# Editing a nanobody against a BRCT domain-containing protein

The target is a BRCT domain-containing protein from Enterococcus sp. HY326.

Target sequence: MDLINHYIVFTGTLTNFTRQQAHALVYSLNGKPQNTVTTQTTMLVIGVRSVNLLETDTPSKKIQKADILTASGQHIQYLSESQFLELIFDIFLSKQH

Starting nanobody, numbered sequentially along the chain: QVQLQESGGGLVQAGGSLRLSCAVSGSSVTDLDIDWYRQAPGKQRELVASLFIDGVTVYADSVKGRFTITRDNAKNTVYLQMNSLKPEDTAVYYCHAEDVSADGSGEALDYWGQGTQVTVSS

Predicted starting complex, target first:
Amino acid sequence: MDLINHYIVFTGTLTNFTRQQAHALVYSLNGKPQNTVTTQTTMLVIGVRSVNLLETDTPSKKIQKADILTASGQHIQYLSESQFLELIFDIFLSKQH
Amino acid sequence: QVQLQESGGGLVQAGGSLRLSCAVSGSSVTDLDIDWYRQAPGKQRELVASLFIDGVTVYADSVKGRFTITRDNAKNTVYLQMNSLKPEDTAVYYCHAEDVSADGSGEALDYWGQGTQVTVSS
């Protein structure tokens, strides 16, 4: 069990990782971290959003893009940060056999 | 640095057509995912159409069948053809680009145009 064939985008602020750490973790588990939502994206991990108007549009853009792709038939799994951590925890448990 | 400049906005009667242009400089349009957003007064900015580097296009339900996004690689320009315009299409339209060539960095660089006003009279 790992992240093979998963293209994963992060949006918002993660409480447990920097963006670079989150990308490195995905990469280490054979997933493909992405800087933005594409036609290959399989997962969108949603962190905390700021209400600061100067910083708010990036999370909204990734979510809107995922929504429009989903409406067009692309299957994208939406995860909270805690759901992402649970997934990672389950993967590590599976590697213990 | 990537820069985006929109043009082609204006006043048009309901049922009419406009073509918006987004001229890209500082990068090839083929290296970017290009989007059109719009924002009406008092409303949130909403995604209208996307053109991905692989050629896939997607549209918001409110504009499907009326709007078409296309790319002219020789002119380094993206177009939004808007047909059968309605008063509710009145908004400032923004071109947006994301640099999909970056990997491992954590965030795509993105770029916004200044916007072009589209006004559809009844």

Every structure and outcome here is a model's prediction, not an experimental measurement.

## S to D at position 50, V to I at 100, G to V at 104

This variant is predicted to bind worse than the starting nanobody, which remains the working design. Binder D50 gains a salt bridge with target K65 and binder I100 settles against target T36, while binder V104 makes no lasting contact. Binder F52 loses its packing against target K65, so the new charge pair may displace something more useful.

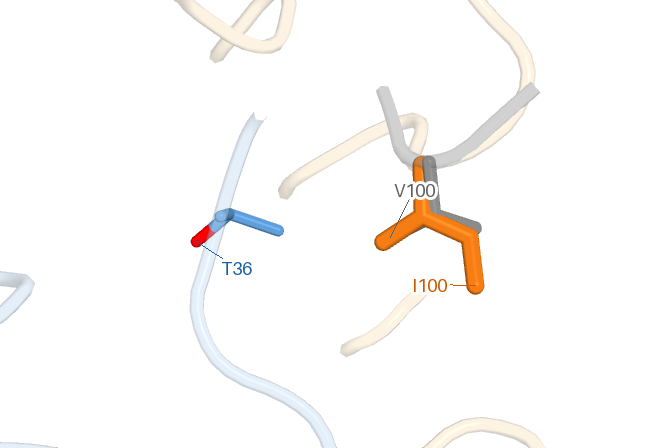
V to I at position 100 beside target T36, with the old side chain gray, the new one orange and target residues blue. The close-ups each come from a single predicted structure, whose polar contacts are dashed; some don't hold up in repeat predictions, and the text doesn't count them.

## E to I at position 98, D to R at 103, G to Y at 104

Predicted target engagement improves, and this becomes the working design. Binder I98 gives up glutamate's hydrogen bond to target T36 and salt bridge with target K65, but still rests against the threonine. Binder R103 gains a backbone hydrogen bond to target N35, and binder Y104 lies against target P33. A closer fit along this target loop may outweigh the lost bonds.

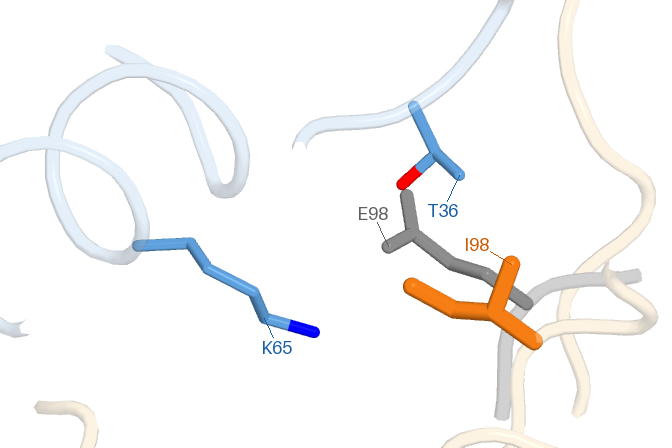
E to I at position 98, with target T36 and K65.

## D to Q at position 35, Y to M at 59, H to D at 96, R to V at 103

Modelled binding deteriorates sharply, and no reliable pose emerges. In the working design, binder D35 pairs with target K65 and binder H96 leans on target K61. Disturbing both lysine contacts is a plausible cause.

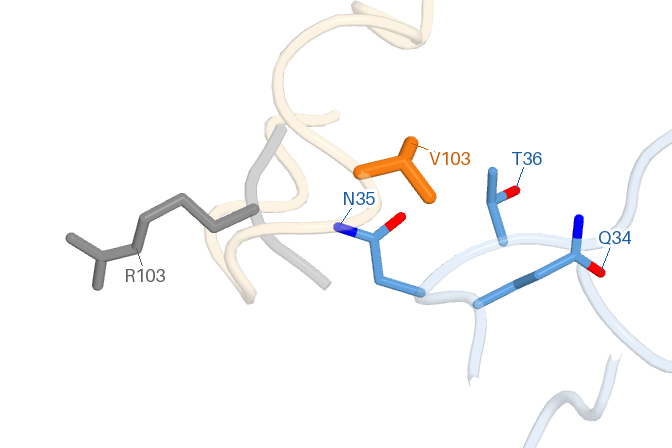
R to V at position 103, overlaid on the earlier pose with target Q34, N35 and T36.

## A to T at position 102, Y to S at 104, S to H at 105, E to F at 107

This set is predicted to underperform the working design by a wide margin, and its placement is uncertain. It removes the binder Y104 ring from target P33, along with the binder E107 charge that pairs with target R19 and K62. Either loss could matter.

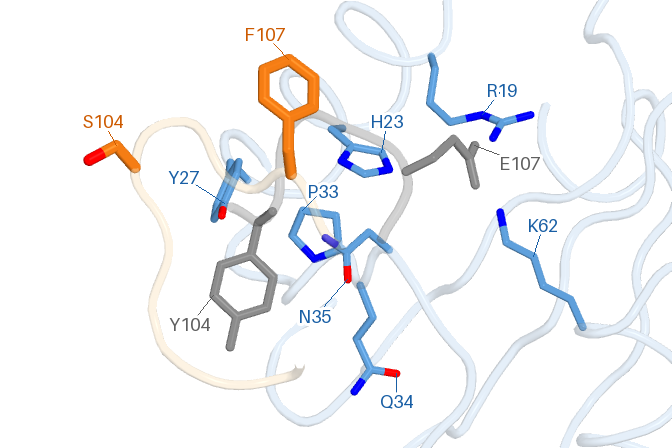
E to F at position 107 and Y to S at 104, overlaid on the earlier pose with target R19, P33 and K62.

## D to L at position 54, Y to S at 104

With these edits, binding is expected to fall steeply, and there is no dependable pose. Leucine cannot reproduce binder D54's hydrogen bond to target T39, and serine offers target P33 little surface. Serine at binder position 104 again accompanies a large loss, but is never tested alone.

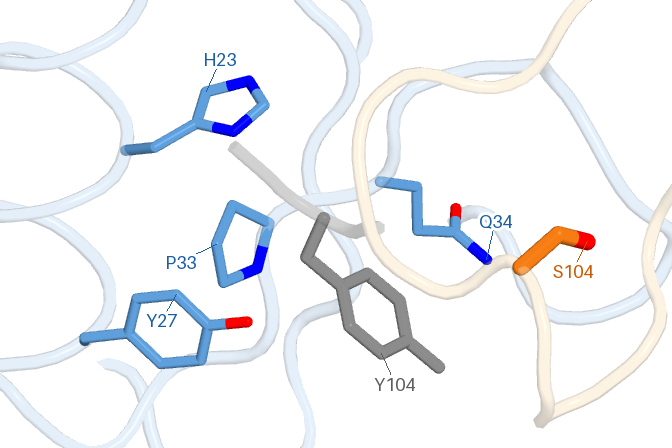
Y to S at position 104, overlaid on the earlier pose with target H23, Y27, P33 and Q34.

## D to G at position 35, V to T at 58, S to R at 105

This variant is predicted to bind far worse and cannot be placed confidently. Glycine removes the salt bridge to target K65, while threonine brings a hydroxyl to where binder V58 meets the hydrophobic target I68. Both changes look unfavorable.

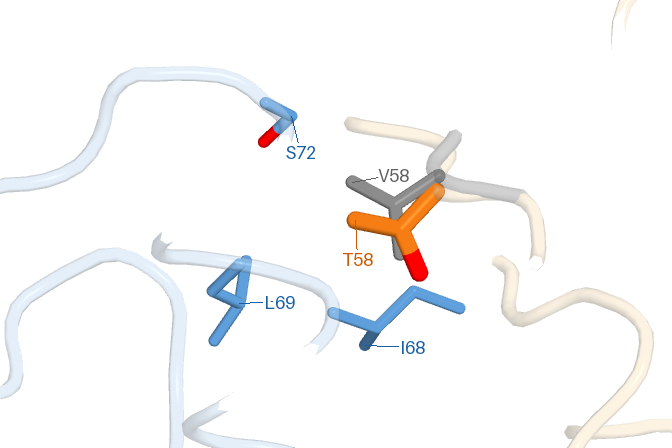
V to T at position 58, overlaid on the earlier pose with target I68, L69 and S72.

## T to S at position 30, V to K at 56, Y to S at 59, A to Y at 102

Computed engagement improves, and all four edits carry forward. Binder K56 packs against target T39 as valine does, and binder D54 now packs there too. Binder position 30 still lacks a stable contact, while positions 59 and 102 only graze target I68 and N35, respectively. These small shifts do not clearly explain the gain.

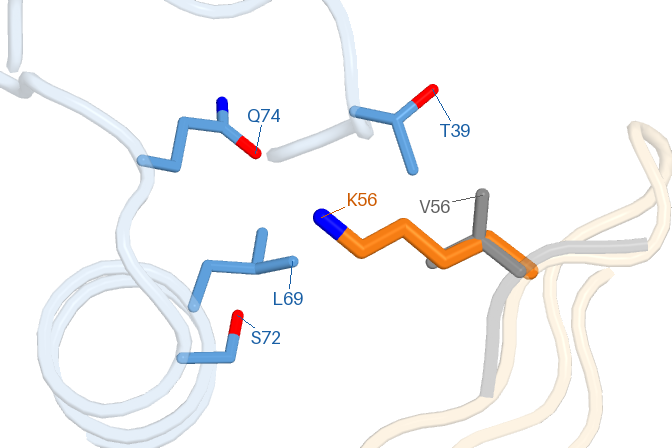
V to K at position 56, with target T39, L69, S72 and Q74.

## D to Y at position 35, S to T at 50, F to Y at 52, A to G at 108

Predicted binding deteriorates greatly, and the nanobody adopts a different pose. Binder Y35 and Y52 both hydrogen-bond to target D67, replacing the salt bridge with target K65 and phenylalanine's packing among target T38, T39, K65 and L69. Binder position 50 also leaves target K65, and binder G108 loses contact. The original site may not accommodate the added bulk.

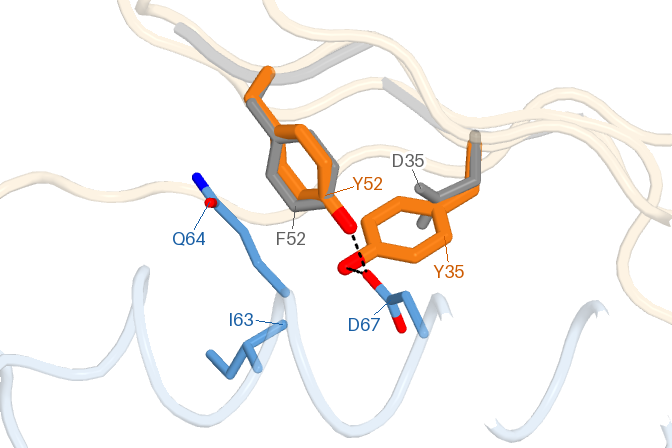
F to Y at position 52 and D to Y at 35, with the old binder overlaid on the new pose beside target I63, Q64 and D67.

## V to M at position 100, G to V at 106

This pair is predicted to outperform the working design and is kept. Binder M100 packs against target T36, which valine only brushes. Binder V106 trades glycine's backbone hydrogen bond to target N35 for packing against target R19 and Q20.

Elsewhere, binder K56 and Y104 gain hydrogen bonds to target S72 and Q34, respectively, and binder R103 now bonds backbone to backbone with target N35. Binder E107 loses its salt bridges, suggesting that the new packing and hydrogen bonds more than compensate.

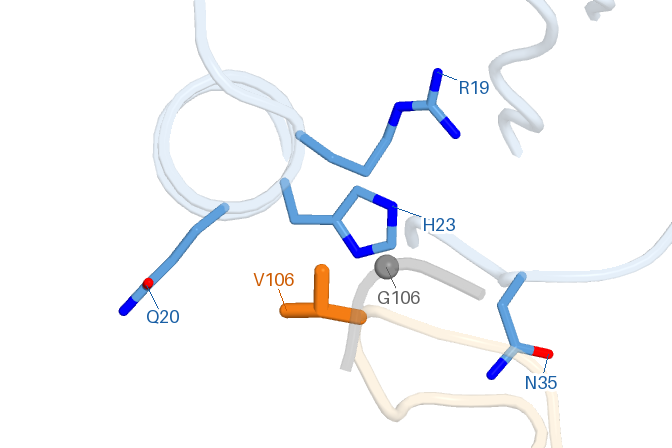
G to V at position 106, with target R19, Q20, H23 and N35.

## D to T at position 35, S to D at 50, V to H at 106, A to I at 108

If these edits are applied, predicted binding goes down. Target K65 now hydrogen-bonds to binder T35 and forms salt bridges with binder D33 and D50, but loses its packing with binder F52, as in the earlier variant carrying D50. Binder H106 keeps only target Q20, and binder D110 loses its bridge to target K61. The new charge pairs apparently do not repay these losses.

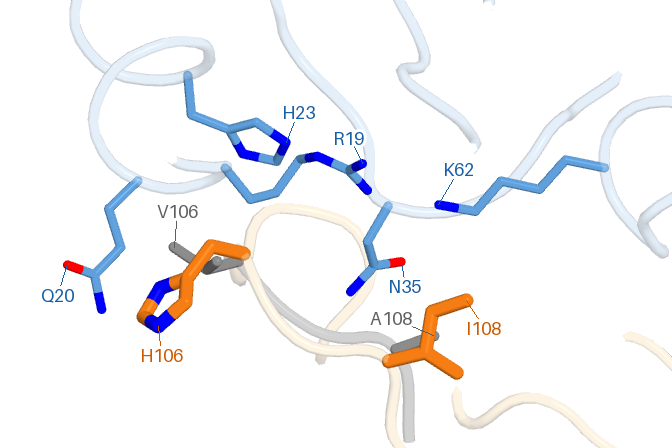
V to H at position 106 and A to I at 108, with target R19, Q20 and N35.

## S to T at position 59, A to I at 108

This variant is predicted to bind about the same, so the working design stays. Binder T59 still grazes target I68, and binder I108 rests against target N35 as alanine does. The extra bulk finds no new partner.

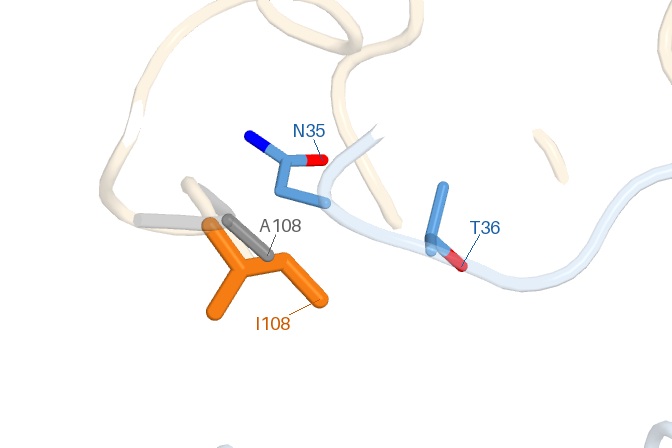
A to I at position 108, with target N35 and T36.

## D to R at position 35, S to N at 50, R to Y at 103, V to P at 106

Modelled engagement is greatly reduced, with no trustworthy pose. Binder R35 would put a positive charge beside target K65, turning attraction into repulsion. Proline may also distort the binder's CDR3 loop, which follows target N35.

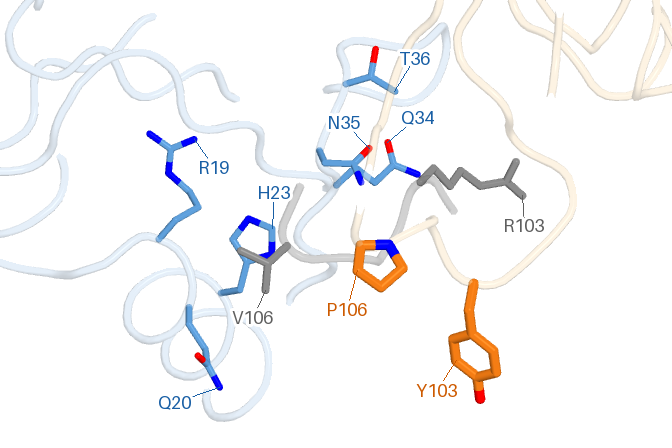
R to Y at position 103 and V to P at 106, overlaid on the earlier pose with target R19, Q20 and N35.

## V to R at position 58, S to H at 105

Predicted binding deteriorates severely, leaving the pose unresolved. A long, charged arginine probably fits poorly where binder V58 meets target I68. Histidine could also disturb binder S105's backbone hydrogen bond to target N35.

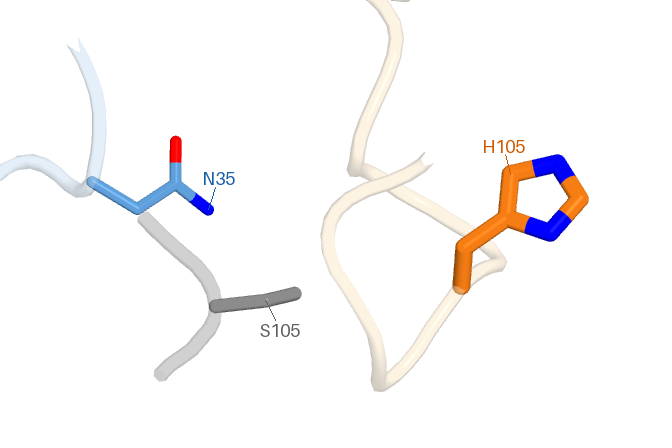
S to H at position 105, overlaid on the earlier pose with target N35.

## D to N at position 33, F to L at 52, V to A at 106

This set falls far short of the working design in predicted binding and has no convincing pose. Leucine may not fill the space binder F52 occupies, and alanine offers less surface to target R19 and Q20. Binder D33 only skims target V37 and T38, making lost packing the likelier cause.

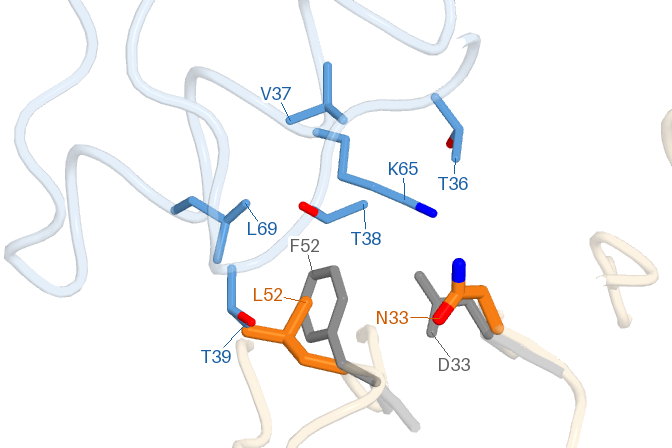
F to L at position 52 and D to N at 33, overlaid on the earlier pose with target T38, T39, K65 and L69.

## S to T at position 50, V to I at 106

With these edits, binding is expected to stay flat, and neither is kept. Binder I106 extends its packing to target H23, while binder T50 remains marginal beside target K65. Binder K56 loses its hydrogen bond to target S72, perhaps offsetting the added contact.

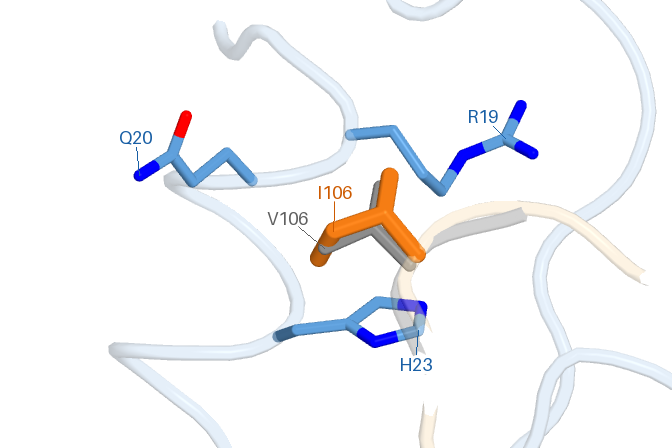
V to I at position 106, with target R19, Q20 and H23.

## K to A at position 56, S to I at 105

This variant is predicted to bind worse. Binder A56 hardly reaches target T39 and loses the hydrogen bond to target S72. Binder I105 retains the backbone bond to target N35, but binder D54 stops packing against target T39 and binder Y104 loses its bond to target Q34. Either edit could contribute.

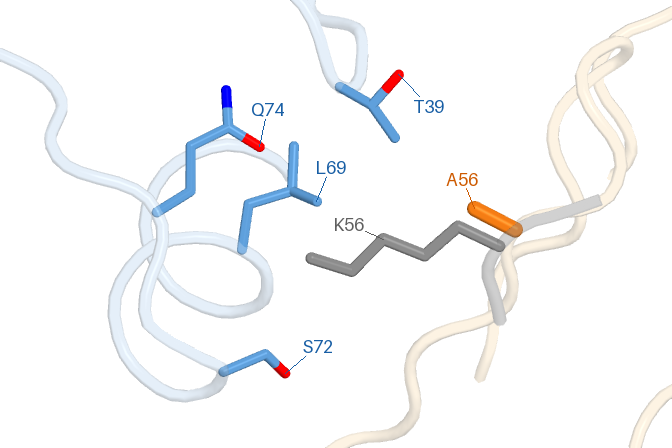
K to A at position 56, with target T39, L69, S72 and Q74.

## V to F at position 58, E to K at 107

Computed engagement drops sharply, without a credible pose. Phenylalanine may be too large beside target I68. Binder E107 makes a backbone hydrogen bond to target N35, and a lysine there could be repelled by nearby target R19 and K62.

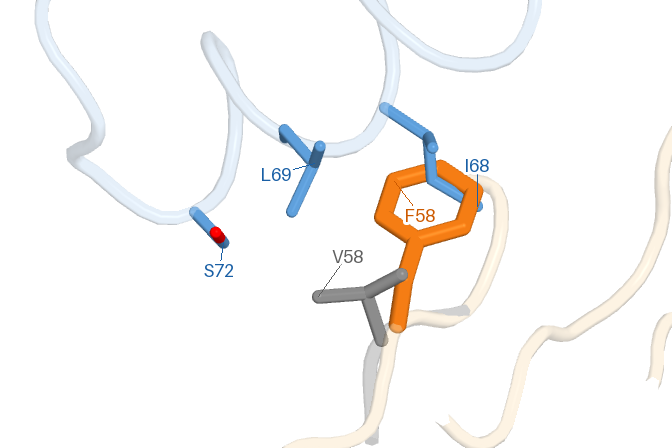
V to F at position 58, overlaid on the earlier pose with target I68, L69 and S72.

## I to E at position 98, S to E at 105

This pair roughly matches the working design in predicted binding and is not adopted. Binder E98 keeps its packing and regains a hydrogen bond to target T36, while binder E105 preserves the backbone bond to target N35. Isoleucine at binder position 98 therefore seems dispensable here.

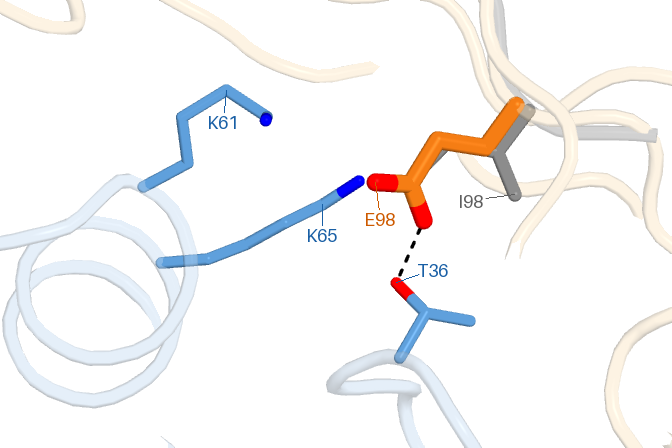
I to E at position 98, with target T36, K61 and K65.

## The resulting design

The best design overall is the variant that adds V to M at position 100 and G to V at 106. It also inherits binder S30, K56, S59, I98, Y102, R103 and Y104. It is predicted to bind far better than the start, with a confidently modelled interface.

Final sequence: QVQLQESGGGLVQAGGSLRLSCAVSGSSVSDLDIDWYRQAPGKQRELVASLFIDGKTVSADSVKGRFTITRDNAKNTVYLQMNSLKPEDTAVYYCHAIDMSYRYSVEALDYWGQGTQVTVSS

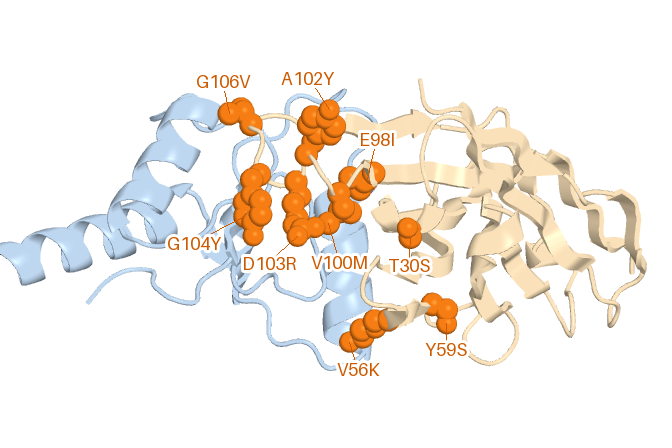
The whole final complex, with the target pale blue, the binder pale orange and side chains that differ from the start as orange spheres.

## What this target wants from a binder

Because the edits come in groups, preferences at single positions are inferences. Around target K65, I68 and L69, the predictions favor an acidic binder D35, an aromatic F52 and a compact, hydrophobic V58, supported by framework L47. Binder Y37, H96 and W112 pack around target K61, with binder D110 supplying the opposite charge. Near target T39 and S72, they favor side chains that both pack and hydrogen-bond, as binder D54 and K56 do.

In the binder's CDR3, the predictions favor backbone hydrogen bonds to target N35, tyrosine at position 104 beside target Q34, methionine at 100 against target T36, and valine or isoleucine at 106 against target R19 and Q20. Binder positions 59, 98 and 108 tolerate some variation.

They disfavor variants that replace binder D35, F52 or V58, add an acid at position 50, shorten K56 or Y104, or put phenylalanine or lysine at 107.